Antibody Fv variants against a Phenylobacterium nuclear transport factor 2 family protein

The site on this nuclear transport factor 2 family protein from Phenylobacterium poses a problem of mixed chemistry. A helix bearing glutamate and arginine runs beside a loop in which nonpolar residues give way to polar ones, so an antibody must cover hydrophobic surface while accommodating the charges next to it. All structures and outcomes here are computed predictions, and no binding has been measured.

Target sequence: MSRAEIVRAYLKAIEDRGDSLGCFAEDAVQEEFPNALVPTGARRTLADLREAAERGQGVLRSETYEVINLLESGNVVAAEVLWRGVLAVPLRSLQPGDAMKARFAVFFEFEGDKIRRQRNYDCFEPF

Starting Fv: VH: QVQLVQSGAEVKKPGASVKVSCKASGYTFIYSYIHWVRQAPGQGLEWMGYIDGKNRETKYNEKFRGKATMTSDTSASTAYMELSSLRSDDTAVYYCARSPRGLLVIFYWGQGTTVTVSS VL: DIVMTQSPSTLSASVGDRVTITCKASQDIGNKLAWYQQKPGKAPKLLISDEFGLQSGVPSRFSGSGSGTEFTLTISSLQPDDFATYFCQQLKSSSVTFGQGTKLEIK

Predicted starting complex, target first:
């Protein structure tokens, strides 16, 4: 698989509620920069990512990742994503069944065929 | 809509056991923690434990270890809580409650099951 | 276990009053706290949590504040529907604990 194909498979695995974390190095780190949902940002190890994925499955009925742009240069893949998450629980002004919507920019840094670092820039529509 | 529907009221004698059911709907069972919380008459909320809807692992409040047994049936989207060796001070309302798996915030509560233990 | 202590245990107030209920944790829980309302004969209802804010359908007169070990629930202008018992819950430890409750009564 190319690194671009690995990133597409990762996002599809999240949508499908499958094993999305096999593409990460054991010492991988994700940074989520401050945004409307996570105002102070977060820094996650692989163990933290597993916990976050499980929590997302409990909070959302479904989610989709529409890749609108995907760029690969050397060991870096950058993806521009239209994200939609249908809520299973109330969140601020949203009710269960309402969708959260965002545009994500995500940078994946690889070591070999494993993601070693990920940086998320999540631009949420107001909610 | 998300609902947790519990089995009906029970009247028991000391020494008996009781099994309370909690049927979940409108929310995917395997993405839930199902908590059990008791409330004795005129008293506050006391957490008894939870069961993980995905893997059926349990965490108990130590006060209830050996007293309460929590189980689940994924295909029926139902959690169960059994109390053994009932005493009069087990008289309470028992709630099941749901949090998203991996979280402790409880968004949904069952209607409660009154268990009365009297001689 | 993290002990949650509410004060007062009972509060008498009139419609229109500003009401404050306090919840203290035995250790630093950051901002990991939830508040519940319970009316007689009914199950508790989630009002506010840190990660999810004020719940849908809960009036804006309800607000929560605090961090570390001391937290407050405020009702800015008490309405007849607000007479109930209120509980806090810490969200820090998976060994879940609630405050003992605050009964809000009509004066």
């Amino acid at each position: 698989m190319s690194r671009a194909e690995i990133v597409r498979a990762y996002l599809k695995a999240i949508e499908d509620r499958g094993d999305s974390l096999g593409c990460f190095a054991e010492d991988a780190v994700q940074e989520e920069f401050p945004n409307a949902l996570v105002p102070t940002g977060a820094r996650r190890t692989l163990a933290d990512l597993r916990e976050a994925a499980e929590r997302g499955q409990g909070v959302l009925r479904s989610e989709t990742y529409e890749v609108i742009n995907l760029l690969e240069s050397g060991n870096v893949v950058a993806a521009e994503v239209l994200w939609r998450g249908v809520l299973a629980v109330p969140l601020r002004s949203l009710q269960p069944g309402d969708a959260m919507k965002a545009r994500f920019a995500v940078f994946f840094e690889f070591e070999g065929d494993k993601i070693r670092r990920q940086r998320n820039y999540d631009c949420f529509e107001p909610f | 809509q998300v609902q947790l529907v519990q089995s009906g009221a029970e009247v028991k004698k000391p020494g008996a056991s009781v099994k309370v059911s909690c049927k979940a709907s409108g929310y995917t069972f395997i993405y839930s923690y199902i908590h059990w919380v008791r409330q004795a008459p005129g008293q506050g909320l006391e957490w008894m434990g939870y069961i993980d809807g995905k893997n059926r692992e349990t965490k108990y409040n130590e006060k209830f270890r050996g007293k309460a047994t929590m189980t689940s049936d994924t295909s029926a989207s139902t959690a169960y809580m059994e109390l053994s060796s009932l005493r009069s001070d087990d008289t309470a309302v028992y709630y099941c409650a749901r949090s998203p798996r991996g979280l402790l915030v409880i968004f949904y509560w069952g209607q409660g099951t009154t268990v009365t233990v009297s001689s | 276990d993290i002990v949650m202590t509410q004060s007062p245990s009972t509060l008498s107030a009139s419609v229109g009053d500003r009401v404050t209920i306090t919840c203290k944790a035995s250790q630093d829980i950051g901002n990991k706290l939830a508040w519940y309302q319970q009316k007689p004969g009914k199950a508790p209802k989630l009002l506010i949590s840190d990660e999810f804010g004020l719940q849908s359908g809960v009036p804006s007169r309800f607000s929560g504040s605090g961090s570390g070990t001391e937290f407050t629930l405020t009702i800015s202008s008490l309405q007849p529907d607000d007479f109930a018992t209120y509980f806090c819950q810490q969200l820090k430890s998976s060994s879940v604990t609630f405050g003992q409750g605050t009964k809000l009564e009509i004066k």

Residues are numbered sequentially along each chain, without an antibody numbering scheme. In the starting model, heavy-chain Y31, P100 and L103 lie against the target helix, and heavy-chain R101 forms a salt bridge with target E54. Heavy-chain Y27 reaches target G58 and A88, while heavy-chain F107 and light-chain F52 and S56 meet the target loop. Each step modifies the baseline, the best design so far, and is compared with it.

1. Light-chain S56→N is predicted to impair binding. The serine, in CDR-L2, hydrogen-bonds to target Q95, whereas the asparagine variant cannot be placed on the target with confidence. Asparagine can also form hydrogen bonds, but its longer amide side chain may not reproduce the geometry of a hydroxyl. The starting design remains the baseline.

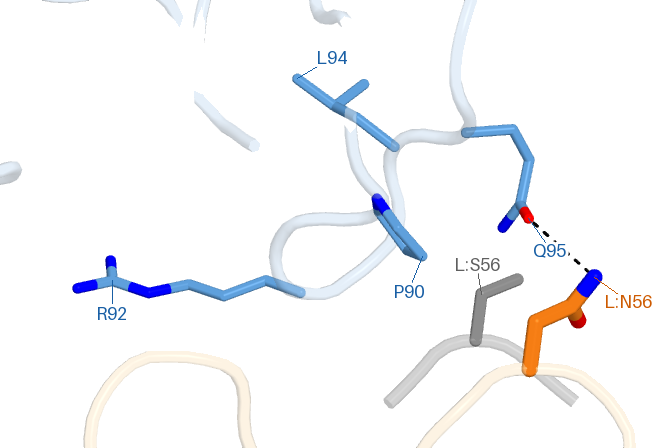
Light-chain S56→N, with the old side chain in gray, the new one in orange, and target P90, R92, L94 and Q95 in blue. The close-ups each come from a single predicted structure, whose polar contacts are dashed; the text follows the consensus of the predictions, so the two can differ.

2. Heavy-chain P100→Y is also predicted to impair binding. This CDR-H3 proline rests against target G58 and V59, and with tyrosine the modelled complex becomes uncertain. Glycine allows a close approach to the helix, which may leave too little room for an aromatic ring, and proline may also help shape CDR-H3. Proline is retained.

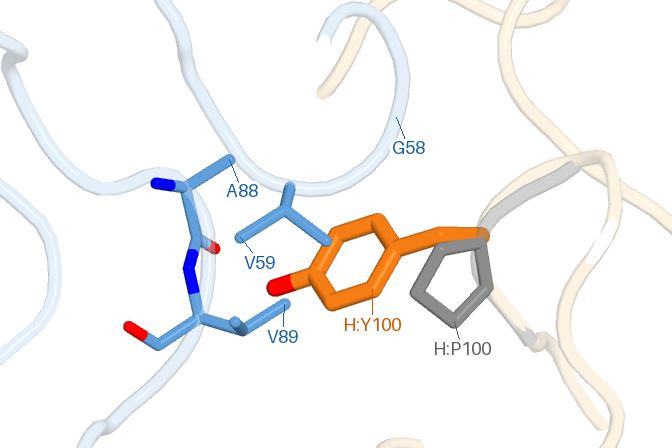
Heavy-chain P100→Y overlaid on the baseline pose, beside target G58, V59, A88 and V89.

3. Light-chain S95→P is predicted to improve binding. Neither residue at this CDR-L3 position makes a consistent contact with the target, so the contacts do not explain the gain. An indirect effect on the antibody's loop shape is possible. The proline variant becomes the baseline.

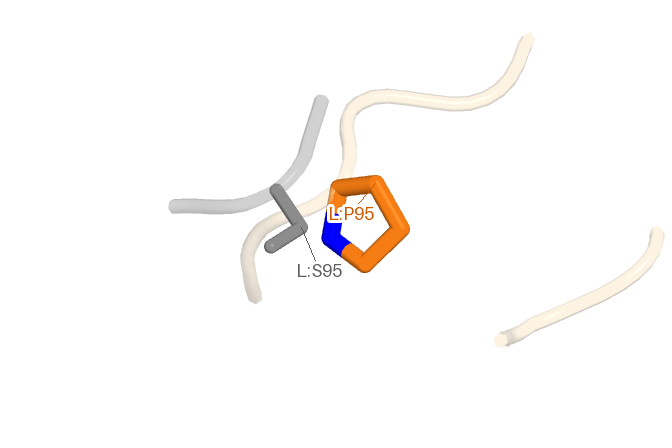
Light-chain S95→P, with no target residue near enough to be drawn.

4. Light-chain S56→T leaves predicted binding essentially unchanged. In the current baseline the serine only grazes target P90 and Q95, while threonine sits more fully against both. Threonine keeps a hydroxyl close to the backbone, which may be why it is tolerated where asparagine is not. The added contact brings no clear benefit, and serine stays.

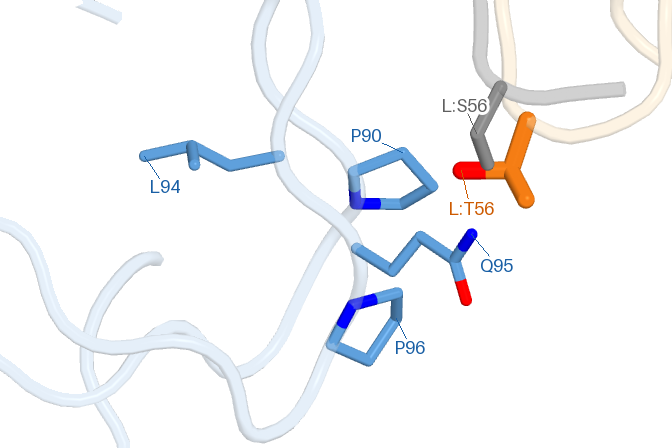
Light-chain S56→T near target P90, L94, Q95 and P96.

5. Heavy-chain F107→Y, combined with light-chain E51→D and F52→E, is predicted to impair binding severely. In the baseline, heavy-chain F107 covers target V89 and P90, and light-chain E51 has only marginal contact with target R92. Light-chain F52 lies against target V59, V89 and L91 and shares a main-chain hydrogen bond with target R92. The variant has no reliable binding mode. A carboxylate on that nonpolar patch is plausibly costly, but this step cannot separate the three substitutions, and none is kept.

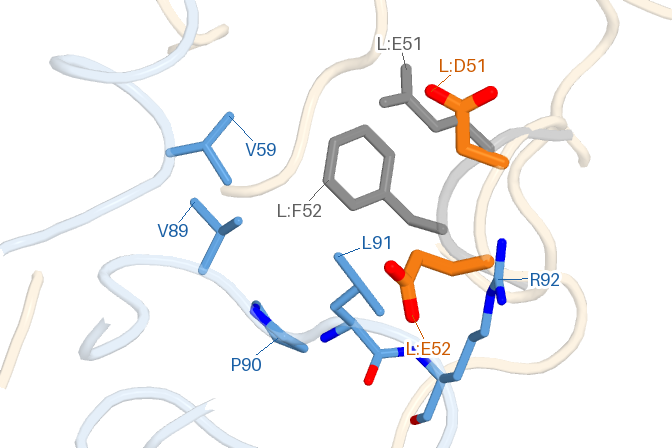
Light-chain F52→E and E51→D overlaid on the baseline pose, with target V59, V89, P90, L91 and R92.

6. Together, heavy-chain Y31→N and light-chain F52→D and S56→Y are predicted to impair binding greatly. The baseline's heavy-chain Y31, in CDR-H1, lies along target R17 and Q57. The variant gives up that ring, again replaces light-chain F52 with an acid, and adds bulk near target P90 and Q95. Its position on the target is unresolved, and any of these changes could contribute. The baseline stands.

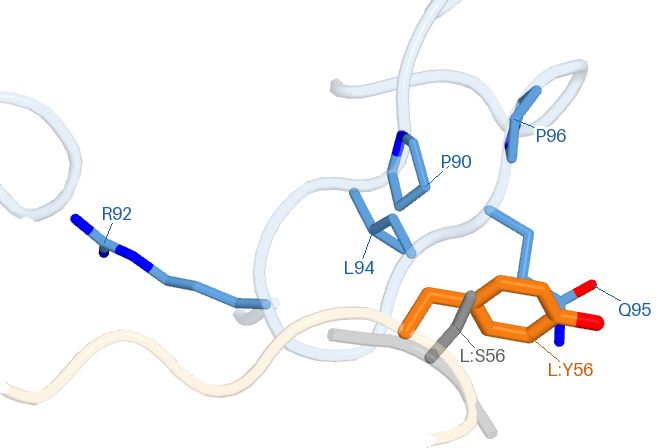
Light-chain S56→Y overlaid on the baseline pose, with target P90, R92, L94, Q95 and P96.

7. Heavy-chain K54→S is predicted to impair binding sharply. In the baseline this CDR-H2 lysine forms a salt bridge with target E54, and without it no dependable complex emerges. Serine is short and uncharged, so the result suggests that this baseline relies on a positive charge reaching the acidic side of the helix. Lysine is retained.

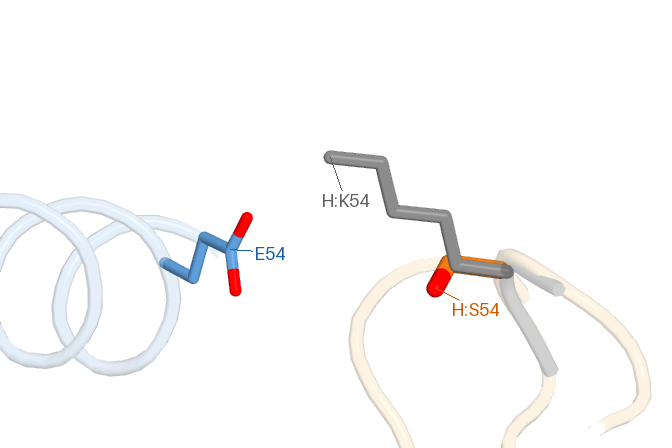
Heavy-chain K54→S overlaid on the baseline pose, opposite target E54.

8. On its own, heavy-chain Y31→S is predicted to impair binding by a wide margin. Tyrosine offers target R17 and Q57 a broad, flat face, a common partner for such long polar side chains. Serine keeps a hydroxyl but has neither the ring nor its reach, which may explain why the variant's placement is uncertain. The substitution is not carried forward.

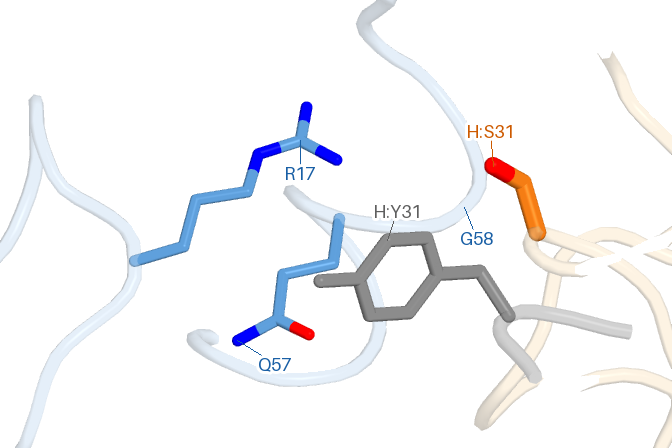
Heavy-chain Y31→S beside target R17, Q57 and G58.

9. Heavy-chain Y31→K is likewise predicted to impair binding severely. The tyrosine's contacts with target R17 and Q57 again give way to a poorly defined complex. Lysine has length but no flat face, and target R17 may repel its charge. Taken with the serine result, this points to the aromatic ring as the useful feature, and tyrosine stays.

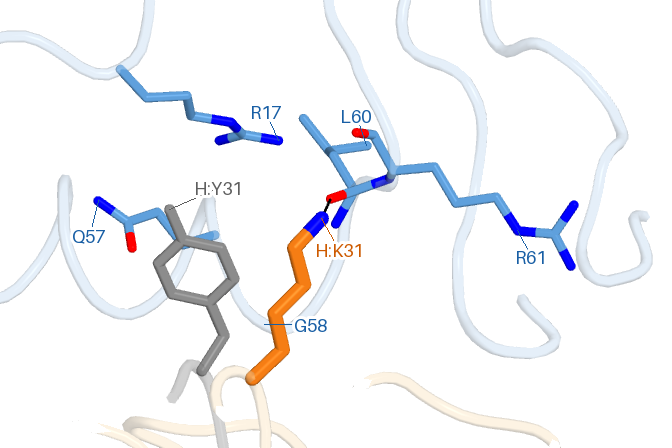
Heavy-chain Y31→K among target R17, Q57, G58, L60 and R61.

10. Heavy-chain F107→Y, now made alone, is predicted to impair binding greatly. The CDR-H3 phenylalanine sits on target V89 and P90, and one added hydroxyl leaves the model without a trustworthy arrangement. That group may lack room or a hydrogen-bond partner on this nonpolar surface. The substitution could by itself account for the loss in step 5, which therefore says little about its light-chain companions. The baseline keeps phenylalanine.

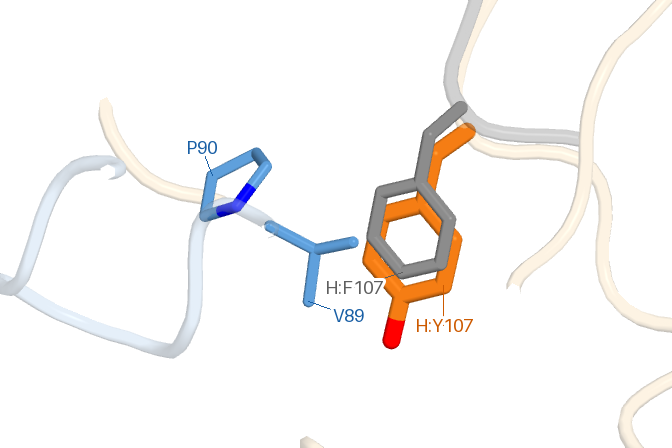
Heavy-chain F107→Y next to target V89 and P90.

11. Heavy-chain G102→F, combined with light-chain E51→I and P95→S, is predicted to improve binding greatly. Where the CDR-H3 glycine scarcely reaches target R55, phenylalanine lies across target E51, E54 and R55, whose methylene groups can support a ring despite their charged tips. Light-chain I51 hydrogen-bonds through its backbone to target R92, which the glutamate only brushes. Light-chain position 95 returns to serine, reversing step 3, and still makes no stable contact. The new aromatic packing is a plausible source of the gain, but no variant isolates it. All three substitutions enter the baseline.

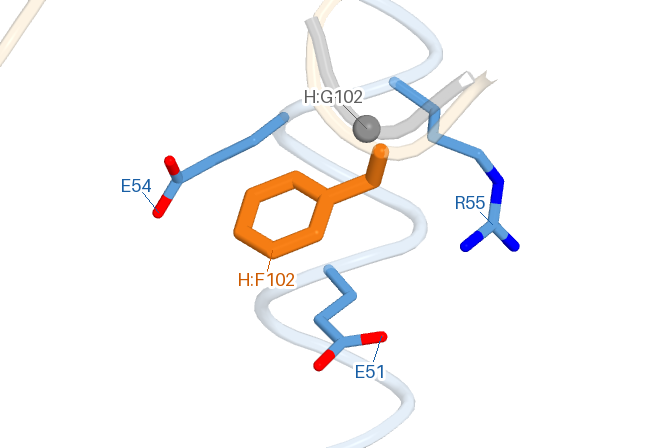
Heavy-chain G102→F with target E51, E54 and R55.

12. Light-chain Q55→I is predicted to improve binding further. The CDR-L2 glutamine makes only glancing contact with target P90, whereas isoleucine settles against it. A branched hydrocarbon probably suits the nonpolar proline ring better than an amide does. This variant becomes the baseline.

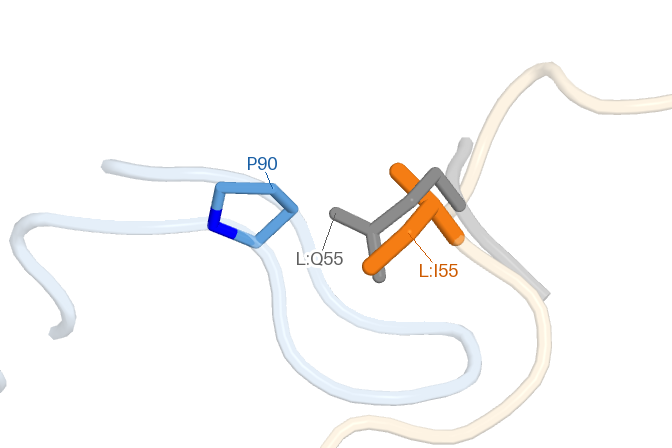
Light-chain Q55→I beside target P90.

13. The combination of heavy-chain F107→G with light-chain I51→V and S56→A is predicted to impair binding severely. In the baseline, both light-chain residues hydrogen-bond through their backbones to target R92, and the serine also touches and hydrogen-bonds to target Q95. The variant cannot be positioned reliably. Loss of the ring over target V89 and P90 is a likely contributor, given that position's sensitivity in step 10, although the smaller light-chain side chains may also matter. None of the substitutions is kept.

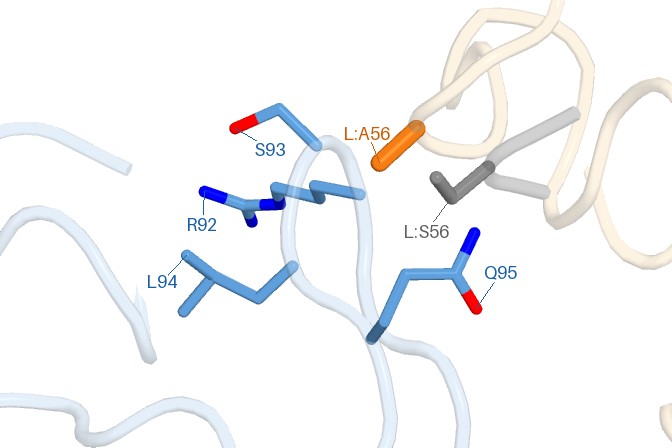
Light-chain S56→A near target R92, S93, L94 and Q95.

14. Light-chain F52→S is predicted to impair binding. Serine preserves the main-chain hydrogen bond with target R92 but loses the ring's contacts with target V59, V89 and L91. The bond from neighbouring light-chain I51 to target R92 also disappears. The ring thus appears both to cover a hydrophobic patch and to help hold CDR-L2 against the target loop. Phenylalanine is retained.

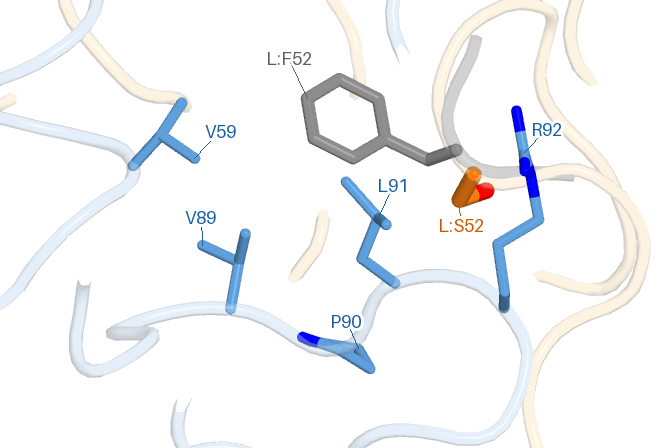
Light-chain F52→S with target V59, V89, P90, L91 and R92.

The best design overall is the baseline set in step 12. It differs from the start by heavy-chain G102→F and light-chain E51→I and Q55→I. Its interface is modelled with confidence, and it is predicted to bind far better than the starting Fv.

Final Fv: VH: QVQLVQSGAEVKKPGASVKVSCKASGYTFIYSYIHWVRQAPGQGLEWMGYIDGKNRETKYNEKFRGKATMTSDTSASTAYMELSSLRSDDTAVYYCARSPRFLLVIFYWGQGTTVTVSS VL: DIVMTQSPSTLSASVGDRVTITCKASQDIGNKLAWYQQKPGKAPKLLISDIFGLISGVPSRFSGSGSGTEFTLTISSLQPDDFATYFCQQLKSSSVTFGQGTKLEIK

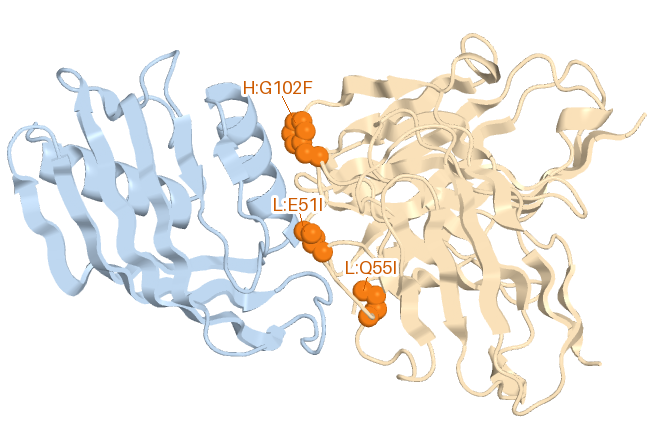
The final complex, with the target in pale blue, the Fv in pale orange and the side chains that differ from the start as orange spheres.

Along the target helix, the predictions favor broad rings and complementary charge. Heavy-chain Y31 lies against target Q57 and nearby R17, compact heavy-chain P100 fits at target G58 and V59, and heavy-chain L103 meets target R55. Heavy-chain F102 spans target E51, E54 and R55, although its benefit, like that of light-chain I51, is seen only in combination. Heavy-chain R101 pairs with target E54. Lysine is also favored over serine at heavy-chain position 54, though its salt bridge is not among the final contacts.

Along the target loop, the predictions favor nonpolar side chains: heavy-chain F107 on target V89 and P90, light-chain F52 on target V59, V89 and L91, and light-chain I55 on target P90. The preferred design also has backbone hydrogen bonds from CDR-L2 to target R92 and a small hydroxyl-bearing residue at light-chain position 56, near target Q95. The predictions disfavor removing the ring from heavy-chain Y31 or light-chain F52, adding a hydroxyl to heavy-chain F107, replacing heavy-chain P100 with a bulky ring, and exchanging light-chain S56 for asparagine.